# Recognition of a C-type cytochrome by an antibody Fv

The target is a C-type cytochrome from Arcobacteraceae.

Target sequence: MAVSDATESASAKVAAAAPSINAQALFGACAGCHGQNGEKPALGKSQVIQGWDKAKVIEALNGYKDGSYGGVMKGVMKGQVATKSDAEIDALAEFISNL

Starting Fv, numbered sequentially along each chain: VH: QVQLQQSGAELVKPGASVKLSCKASGYISPIALYYWVKQRPGQGLEWIGEIVSVIDLRNFNEKFKSKATLTVDKSSSTAYMQLSSLTSEDSAVYYCTRASADTYWGQGTLVTVSA VL: DIQMTQSPASLSVSVGETVTITCRASENIDNHLAWYQQKQGKSPQLLVYAGSRLDDGVPSRFSGSGSGTQYSLKINSLQSEDFGSYYCQHGGEESTTFGGGTKLEIK

The two are predicted to dock like this:
């Protein structure tokens, strides 16, 4: 079953071409505010992210990157994710969704 | 483990200013929110305001906006609150908190405003 | 501005009883609600965060519940060390608001 070559190829190439992305290590910086399992409200203010599915996490992380998501504290999260590649965001979202 | 050590008790005269400190040790994350809480004797907790350590963002309870000034010295991991134009209504215990994944409270600083 | 209305203001109960303290927010706060215990002369201590999650080390006789604008802290089988003051707290985007507090005294 072929997903569009651009979309599925990009996702598949990201997964295959980045076998060394360590999502657990990437999450380490996030855990300082979100908790080791995403179970804490960051800075006492965020939603708890434990239980979010992958698509929701991707939408939020990309929204933080482009400034379209988040409240008055969004600048903090933008600083955390601004330099992450699409491959890193995908790996991180997969990791978070299994918390 | 994070510990917050607040500065010692203050006895000050009306009209003066005081600067309270809150030093964090053992903290885990460079990103944190500090907020301060006032408690008059026998009364409840009253939020004064907050400051985020990595972006220069401050939010205040409107009641305290002209009373309190919040700063953070990142190199010493110390938050400060200056209270100005003190009156007897400012006599209270002042708590500092630091939030990242967890929230920690300092031991409180007693400020007594007395002529 | 979000107002937090906490009730009751005080409560006198015996060891072994079950206690419920409530907070009502003036608007939906989406479980951005914590409960604190404060013993005489001490700093507040977190009991519950995110509406219903127990902080580490908090005895299981404490539980938080609610959603939207209505939240409760329940203490089953009250122990003598549970007396003191209790506060709900909303951590909003631009502000933090405490409820007025509940003084829990042993009868």
């Amino acid at each position: 079953m072929a997903v569009s070559d651009a979309t599925e190829s990009a996702s598949a190439k990201v997964a295959a071409a980045a076998p060394s992305i360590n999502a657990q290590a990437l999450f380490g910086a996030c855990a300082g505010c979100h908790g080791q399992n995403g179970e804490k409200p960051a800075l006492g203010k965020s939603q708890v992210i434990q239980g979010w599915d992958k698509a929701k996490v991707i939408e939020a992380l990309n929204g933080y990157k482009d400034g379209s998501y988040g409240g008055v504290m969004k600048g903090v999260m933008k600083g955390q994710v601004a330099t992450k590649s699409d491959a890193e965001i995908d790996a991180l979202a997969e990791f978070i969704s299994n918390l | 483990q994070v510990q917050l050590q607040q500065s010692g008790a203050e006895l000050v005269k009306p009209g003066a200013s005081v600067k309270l400190s809150c030093k964090a040790s053992g903290y885990i994350s460079p990103i944190a929110l500090y907020y301060w809480v006032k408690q008059r004797p026998g009364q409840g907790l009253e939020w004064i305001g907050e400051i985020v350590s990595v972006i220069d963002l401050r939010n205040f309870n409107e009641k305290f906006k002209s009373k309190a000034t919040l700063t953070v010295d990142k190199s010493s991991s110390t938050a400060y609150m200056q209270l100005s134009s003190l009156t007897s209504e400012d006599s209270a215990v002042y708590y500092c908190t630091r939030a990242s994944a967890d929230t920690y409270w300092g031991q409180g600083t007693l400020v007594t405003v007395s002529a | 501005d979000i107002q937090m209305t906490q009730s009751p203001a005080s409560l006198s109960v015996s060891v072994g009883e079950t206690v419920t303290i409530t907070c009502r927010a003036s608007e939906n706060i989406d479980n951005h609600l914590a409960w604190y215990q404060q013993k005489q002369g001490k700093s507040p201590q977190l009991l519950v965060y995110a509406g219903s999650r127990l902080d580490d080390g908090v005895p299981s006789r404490f539980s938080g519940s609610g959603s939207g604008t209505q939240y409760s802290l329940k203490i089953n089988s009250l122990q003598s060390e549970d007396f003191g003051s209790y506060y709900c707290q909303h951590g909003g985007e631009e502000s933090t608001t405490f409820g007025g507090g509940t003084k829990l005294e042993i009868k």

All structures and effects on binding are computed rather than measured, and reflect how a structure prediction model judges the interface.

## 1. Heavy D102E

Heavy D102, in CDR-H3, forms a salt bridge with target K40. Lengthening it to glutamate is predicted to be harmless but no help, so the working design keeps aspartate. The glutamate preserves the bridge and also packs against the lysine, which suggests that the charge matters more than its reach.

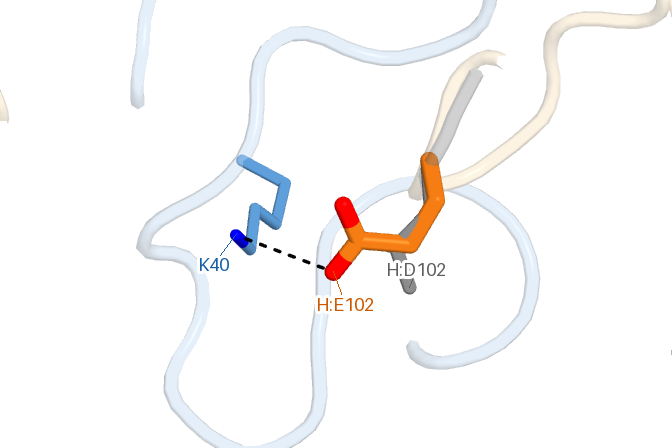
Heavy D102E beside target K40, with the old side chain gray, the new one orange and target residues blue. These views use one predicted model apiece and draw its polar contacts as dashes; some don't hold up in repeat predictions, and the text doesn't count them.

## 2. Heavy A101M

Methionine replaces heavy A101, a CDR-H3 residue that lies against target C33 and K40 and shares a backbone hydrogen bond with G32. The mutant underperforms in silico and is set aside. Methionine keeps these interactions and adds target G35, so the contacts do not explain the loss. A long, flexible side chain may be costly to accommodate here.

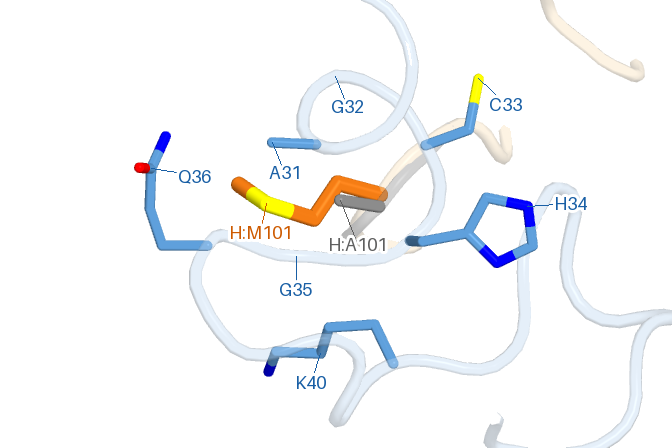
Heavy A101M among target G32, C33, G35 and K40.

## 3. Heavy A32P and light A50R

Heavy A32 in CDR-H1 grazes target L43, and light A50 in CDR-L2 grazes target V48. Changing them to proline and arginine, respectively, is expected to reduce affinity, and both alanines stay. The arginine packs against target V48, while heavy I31 loses target C33. Proline may distort its loop, but neither mutation is tested alone.

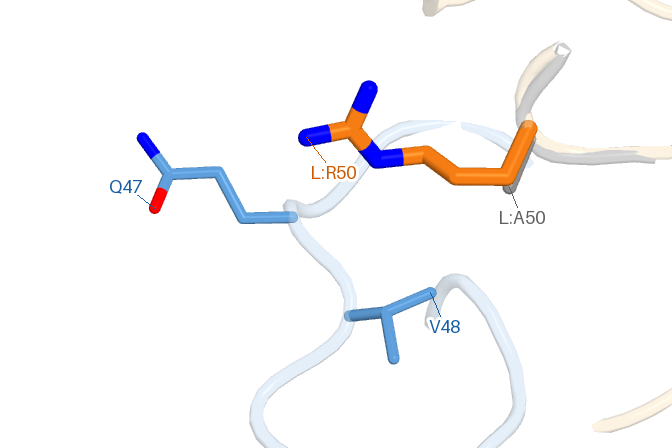
Light A50R near target Q47 and V48.

## 4. Heavy A101V

Heavy A101, backbone partner of target G32, now becomes valine. By the model, this mutant is less likely to bind, and it is dropped. Valine still touches target C33 and K40, but the hydrogen bond disappears, and heavy I31 loses target Q80. Taken with the methionine result, this implies that the close approach of the backbones favors a small residue.

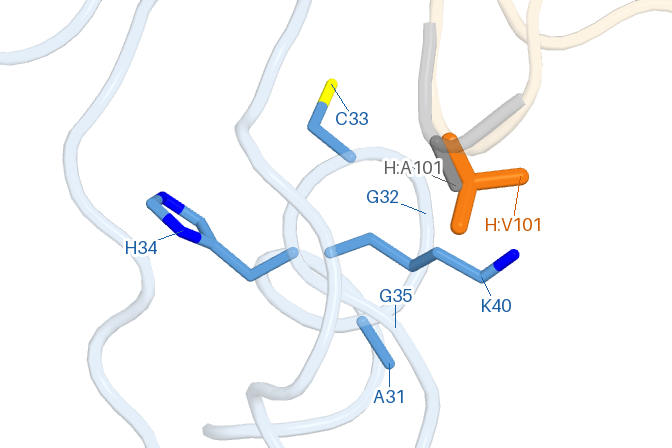
Heavy A101V near target G32, C33 and K40, with the old binder laid onto the new pose.

## 5. Heavy L33Y, light Y49W and light E93G

Heavy L33 in CDR-H1 rests on target K45, and light E93 in CDR-L3 on target G71. Light Y49, a framework residue, lies against target K40 and P41 and hydrogen-bonds to the E39 backbone. The triple mutant is expected to be a far weaker binder and is discarded. The model cannot place it reliably, so no lost contact can be blamed, although two enlarged side chains could crowd the interface.

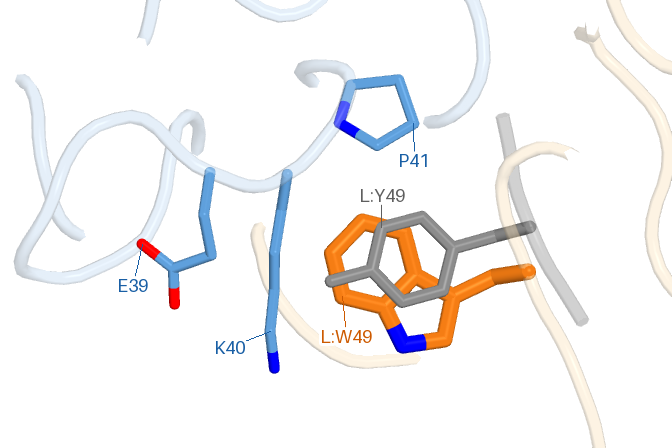
Light Y49W with target E39, K40 and P41.

## 6. Light Y49R and A50G

Arginine replaces the light Y49 ring over target K40 and P41, and glycine replaces light A50, which skims target V48. The pair is predicted to be harmful and is not kept. Arginine retains the bond to the target E39 backbone but brings a positive charge near K40, whose salt bridge to light D55 is lost. Repulsion is a plausible cause, though the glycine may contribute.

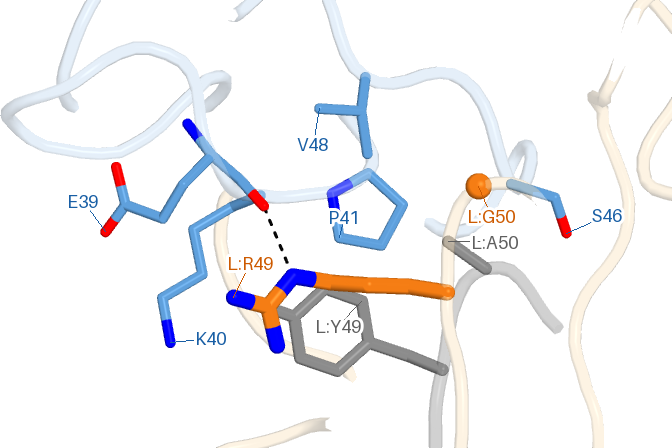
Light Y49R and A50G near target E39, K40, P41 and V48.

## 7. Light D55E and G91E

Light D55 in CDR-L2 forms a salt bridge with target K40, while light G91 in CDR-L3 scarcely reaches target G44 and K45. With glutamate at both positions, the mutant outperforms in silico and becomes the working design. Light E55 keeps the bridge, and light E91 now packs against target G44. Filling space left by glycine may account for the gain, though this pair alone cannot establish that.

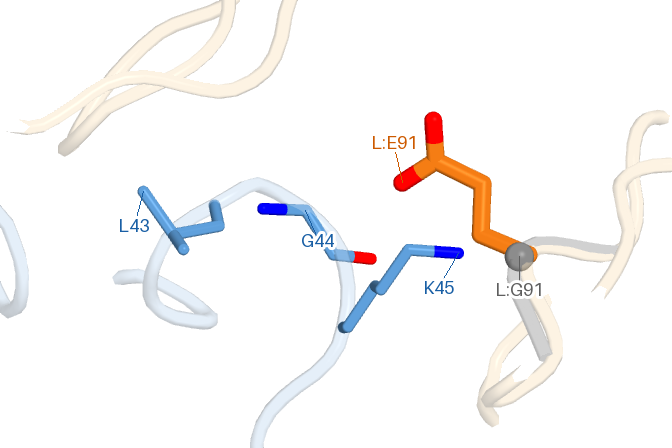
Light G91E beside target L43, G44 and K45.

## 8. Heavy S100D

Heavy S100 in CDR-H3 makes a backbone-to-backbone hydrogen bond with target L43. Aspartate here is expected to leave affinity about the same, and serine stays. The bond persists, as is reasonable for an interaction that uses no side-chain atoms.

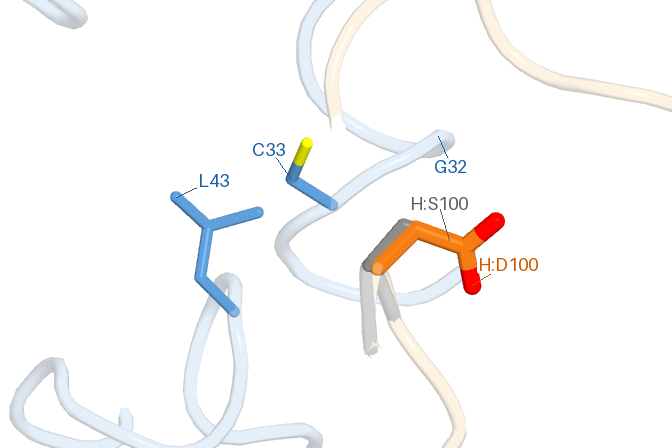
Heavy S100D near target G32, C33 and L43.

## 9. Heavy T103I

Heavy T103, also in CDR-H3, has no consistent contact with the target. The isoleucine mutant performs on a par with the working design in silico and is not adopted. Isoleucine only brushes target G44, so the position is probably peripheral. A salt bridge appears between light E91 and target K45, without evident benefit.

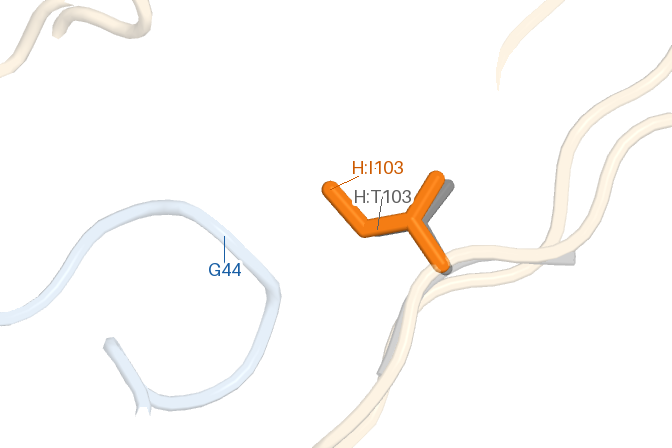
Heavy T103I near target G44.

## 10. Heavy S29W, heavy L33D and light E55Y

In CDR-H1, heavy S29 touches target G32 and heavy L33 touches target K45, while light E55 pairs with target K40. Together the mutations are expected to reduce affinity sharply, and none is retained. No reliable bound arrangement emerges. The bulk of tryptophan, the loss of a nonpolar leucine and the removal of a salt-bridging acid are all possible causes.

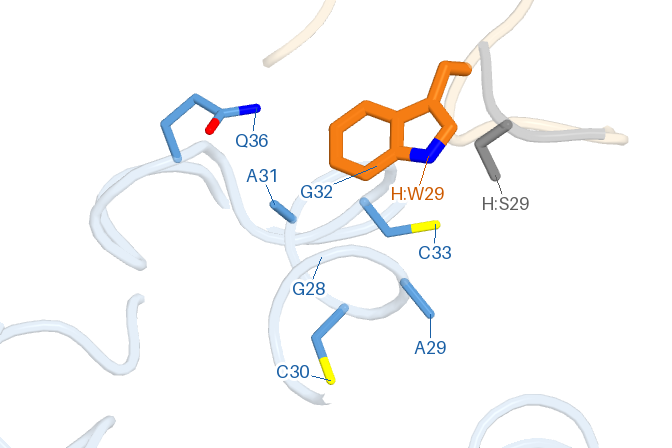
Heavy S29W near target A31, G32 and C33, with the mutant laid onto the earlier design's pose.

## 11. Heavy V54I, light Y49F and light E93L

Heavy V54 in CDR-H2 lightly touches target V76. In the working design, light Y49 covers target K40 and P41, and light E93 hydrogen-bonds to the backbone of target V72. The model finds this mutant less likely to bind, so it is passed over. Phenylalanine preserves the ring's packing, isoleucine makes no lasting contact, and leucine trades the hydrogen bond for packing. That trade may be costly, but it is not isolated.

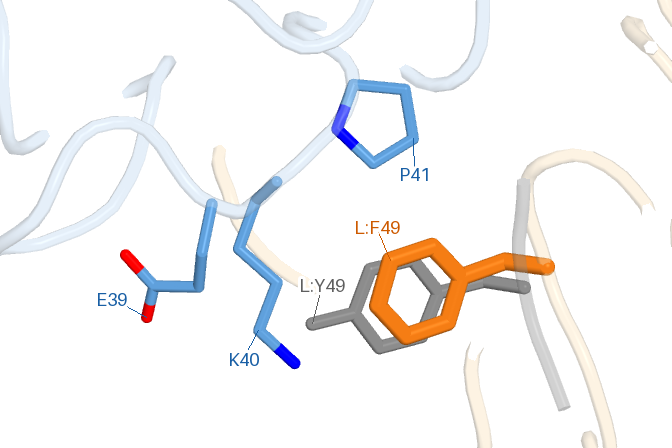
Light Y49F against target E39, K40 and P41.

## 12. Heavy L57G, light Y49K and light T96Q

Heavy L57 in CDR-H2 lies against target M73, light Y49 against target K40 and P41, and light T96 in CDR-L3 just reaches target K45. The combination underperforms in silico, leaving the working design unchanged. Glycine gives up target M73, lysine keeps only P41, and glutamine remains marginal at K45. Lost nonpolar packing at heavy 57 and light 49 is a likely explanation.

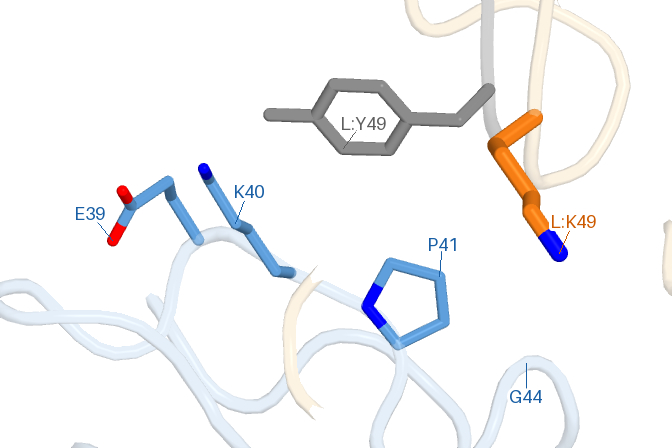
Light Y49K near target E39, K40, P41 and G44.

## 13. Light E55D

Light E55, salt-bridged to target K40, reverts to aspartate. The reversal is predicted to be harmless, and the working design keeps glutamate. Either acid makes the bridge, which points to light G91E as the source of the gain in mutant 7.

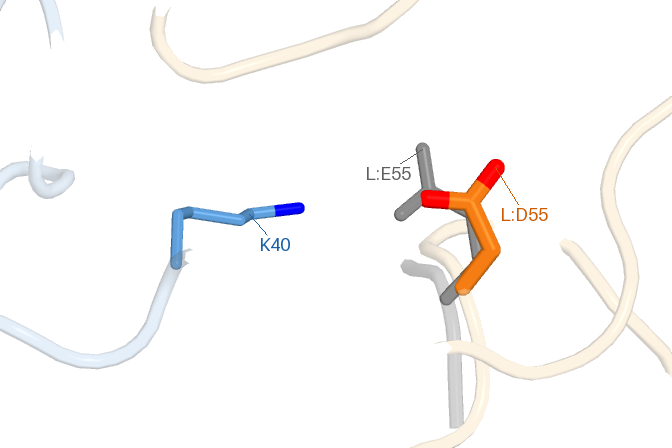
Light E55D beside target K40.

## 14. Heavy L33Y and V54I

Heavy L33 rests on target K45, and heavy V54 sits at the edge of target V76. With both enlarged, the Fv is expected to be a weaker binder, and neither mutation is kept. Tyrosine adds packing on target L43 and a hydrogen bond to its backbone, while isoleucine still only grazes V76. These contacts leave the decline unexplained.

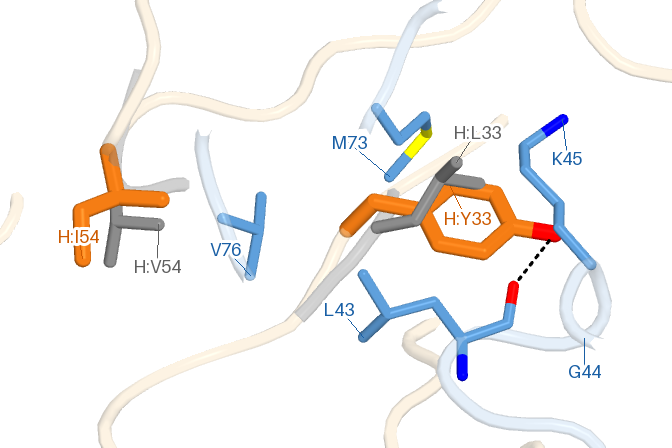
Heavy L33Y and V54I with target L43, K45, M73 and V76.

## 15. Heavy S29F, light H32S and light E91S

Heavy S29 touches target G32, and light E91 touches target G44. Light H32, in CDR-L1, packs against target S46 and Q47 and hydrogen-bonds to the K45 backbone. The three mutations are expected to enhance affinity, and all enter the working design.

Phenylalanine spans target G32 and C33, and light S91 hydrogen-bonds to target K45. Light S32 largely withdraws, while light D30 gains a backbone hydrogen bond to target Q47. The new packing and polar bonds may outweigh the histidine's contacts, but no single mutation can be credited.

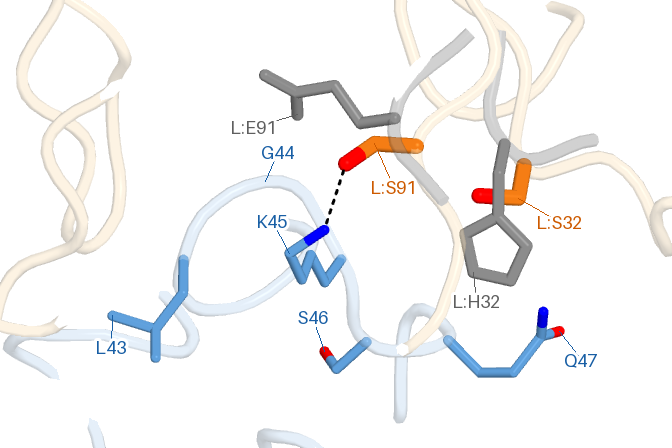
Light H32S and E91S along target G44, K45, S46 and Q47.

## 16. Light G92T

Light G92 in CDR-L3 hydrogen-bonds through its backbone to target K45. Threonine here is predicted to be helpful and is carried forward. The bond remains, and heavy L33, heavy I55 and light E93 all gain packing on target M73. The effect therefore seems indirect: replacing a flexible glycine may settle the loop and improve the surrounding fit.

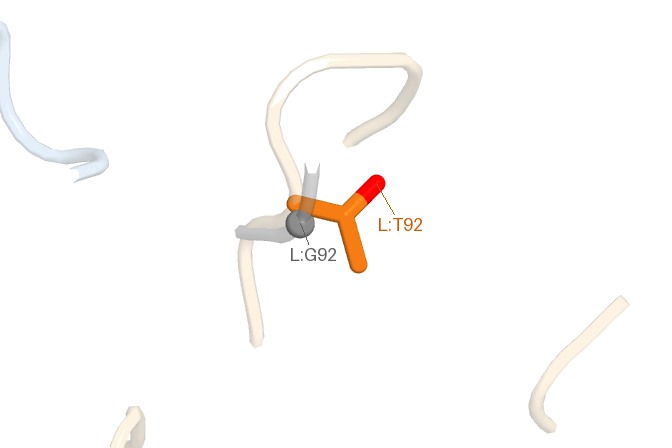
Light G92T, with no target residue close enough to be drawn.

## 17. Heavy I31L, heavy D102S and light S95P

Heavy I31 in CDR-H1 touches target C33 and Q80, and heavy D102 pairs with target K40. Light S95 in CDR-L3 makes a backbone hydrogen bond to target K45. This mutant underperforms by a wide margin in silico and is rejected. Leucine exchanges target Q80 for V76, serine cannot maintain the salt bridge, and proline loses the hydrogen bond. Losing a polar contact at each lysine probably outweighs a new bridge from light E94 to target K45.

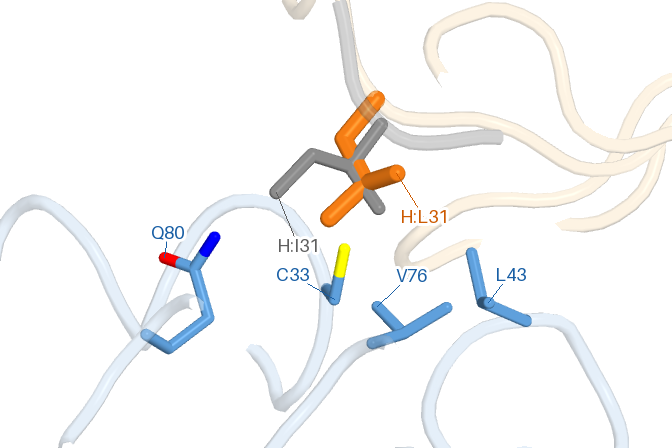
Heavy I31L among target C33, L43, V76 and Q80.

## 18. Light Y49L

Light Y49, still lying across target K40 and P41, becomes leucine. By the model, the mutant is far less likely to bind, so tyrosine stays. Leucine reaches only target P41, and nearby light R53 loses both its packing on target V48 and its hydrogen bond to Q50. The broad ring appears to support neighboring contacts as well as its own.

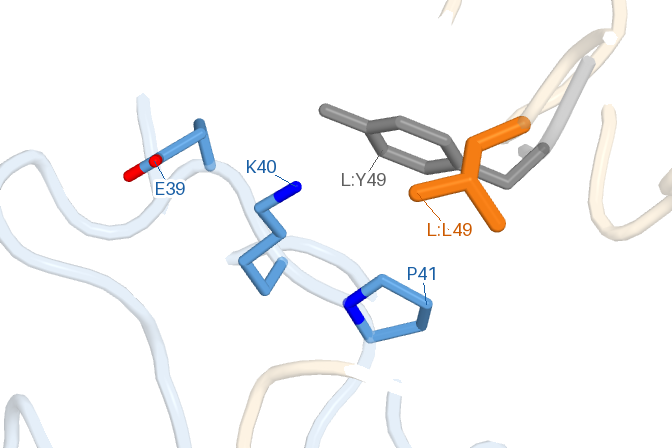
Light Y49L near target E39, K40 and P41.

## What the target asks of a binder

The best design is mutant 16, which is expected to be a far stronger binder than the starting Fv. It carries heavy S29F and light H32S, D55E, G91S and G92T.

Final sequence: VH: QVQLQQSGAELVKPGASVKLSCKASGYIFPIALYYWVKQRPGQGLEWIGEIVSVIDLRNFNEKFKSKATLTVDKSSSTAYMQLSSLTSEDSAVYYCTRASADTYWGQGTLVTVSA VL: DIQMTQSPASLSVSVGETVTITCRASENIDNSLAWYQQKQGKSPQLLVYAGSRLEDGVPSRFSGSGSGTQYSLKINSLQSEDFGSYYCQHSTEESTTFGGGTKLEIK

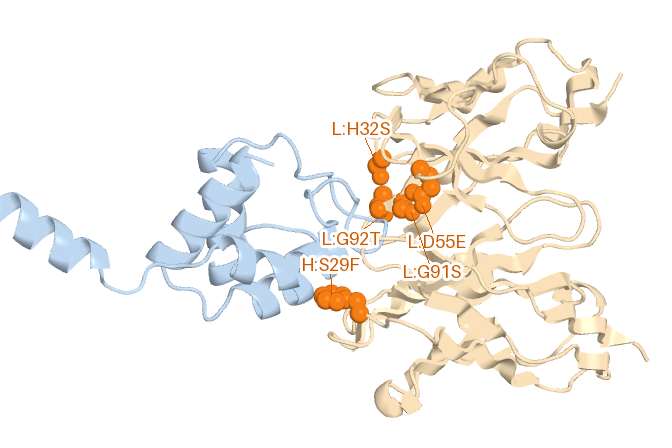
The final complex, with the target pale blue, the binder pale orange and side chains that differ from the start as orange spheres.

The predictions favor a binder organized around two target lysines. Target K40 takes acids of either length at heavy 102 and light 55, together with the tyrosine at light 49. Target K45 takes a salt bridge from heavy E50, packing from heavy L33 and hydrogen bonds from CDR-L3. In that loop, threonine is favored over glycine at light 92, and a polar side chain appears useful at light 91.

Nonpolar residues complete the modelled interface. Heavy F29 and I31 meet target C33, while heavy V52, V54, I55 and L57 cover the patch around target M73 and V76. Heavy 101 is best left as alanine, where the backbones meet.

The predictions disfavor bulk at heavy 101 and leucine at light 49. Less certainly, since the evidence comes from combined mutations, they argue against positive charge at light 49, replacing heavy L33, adding proline to contact loops and stripping either lysine of its polar partners.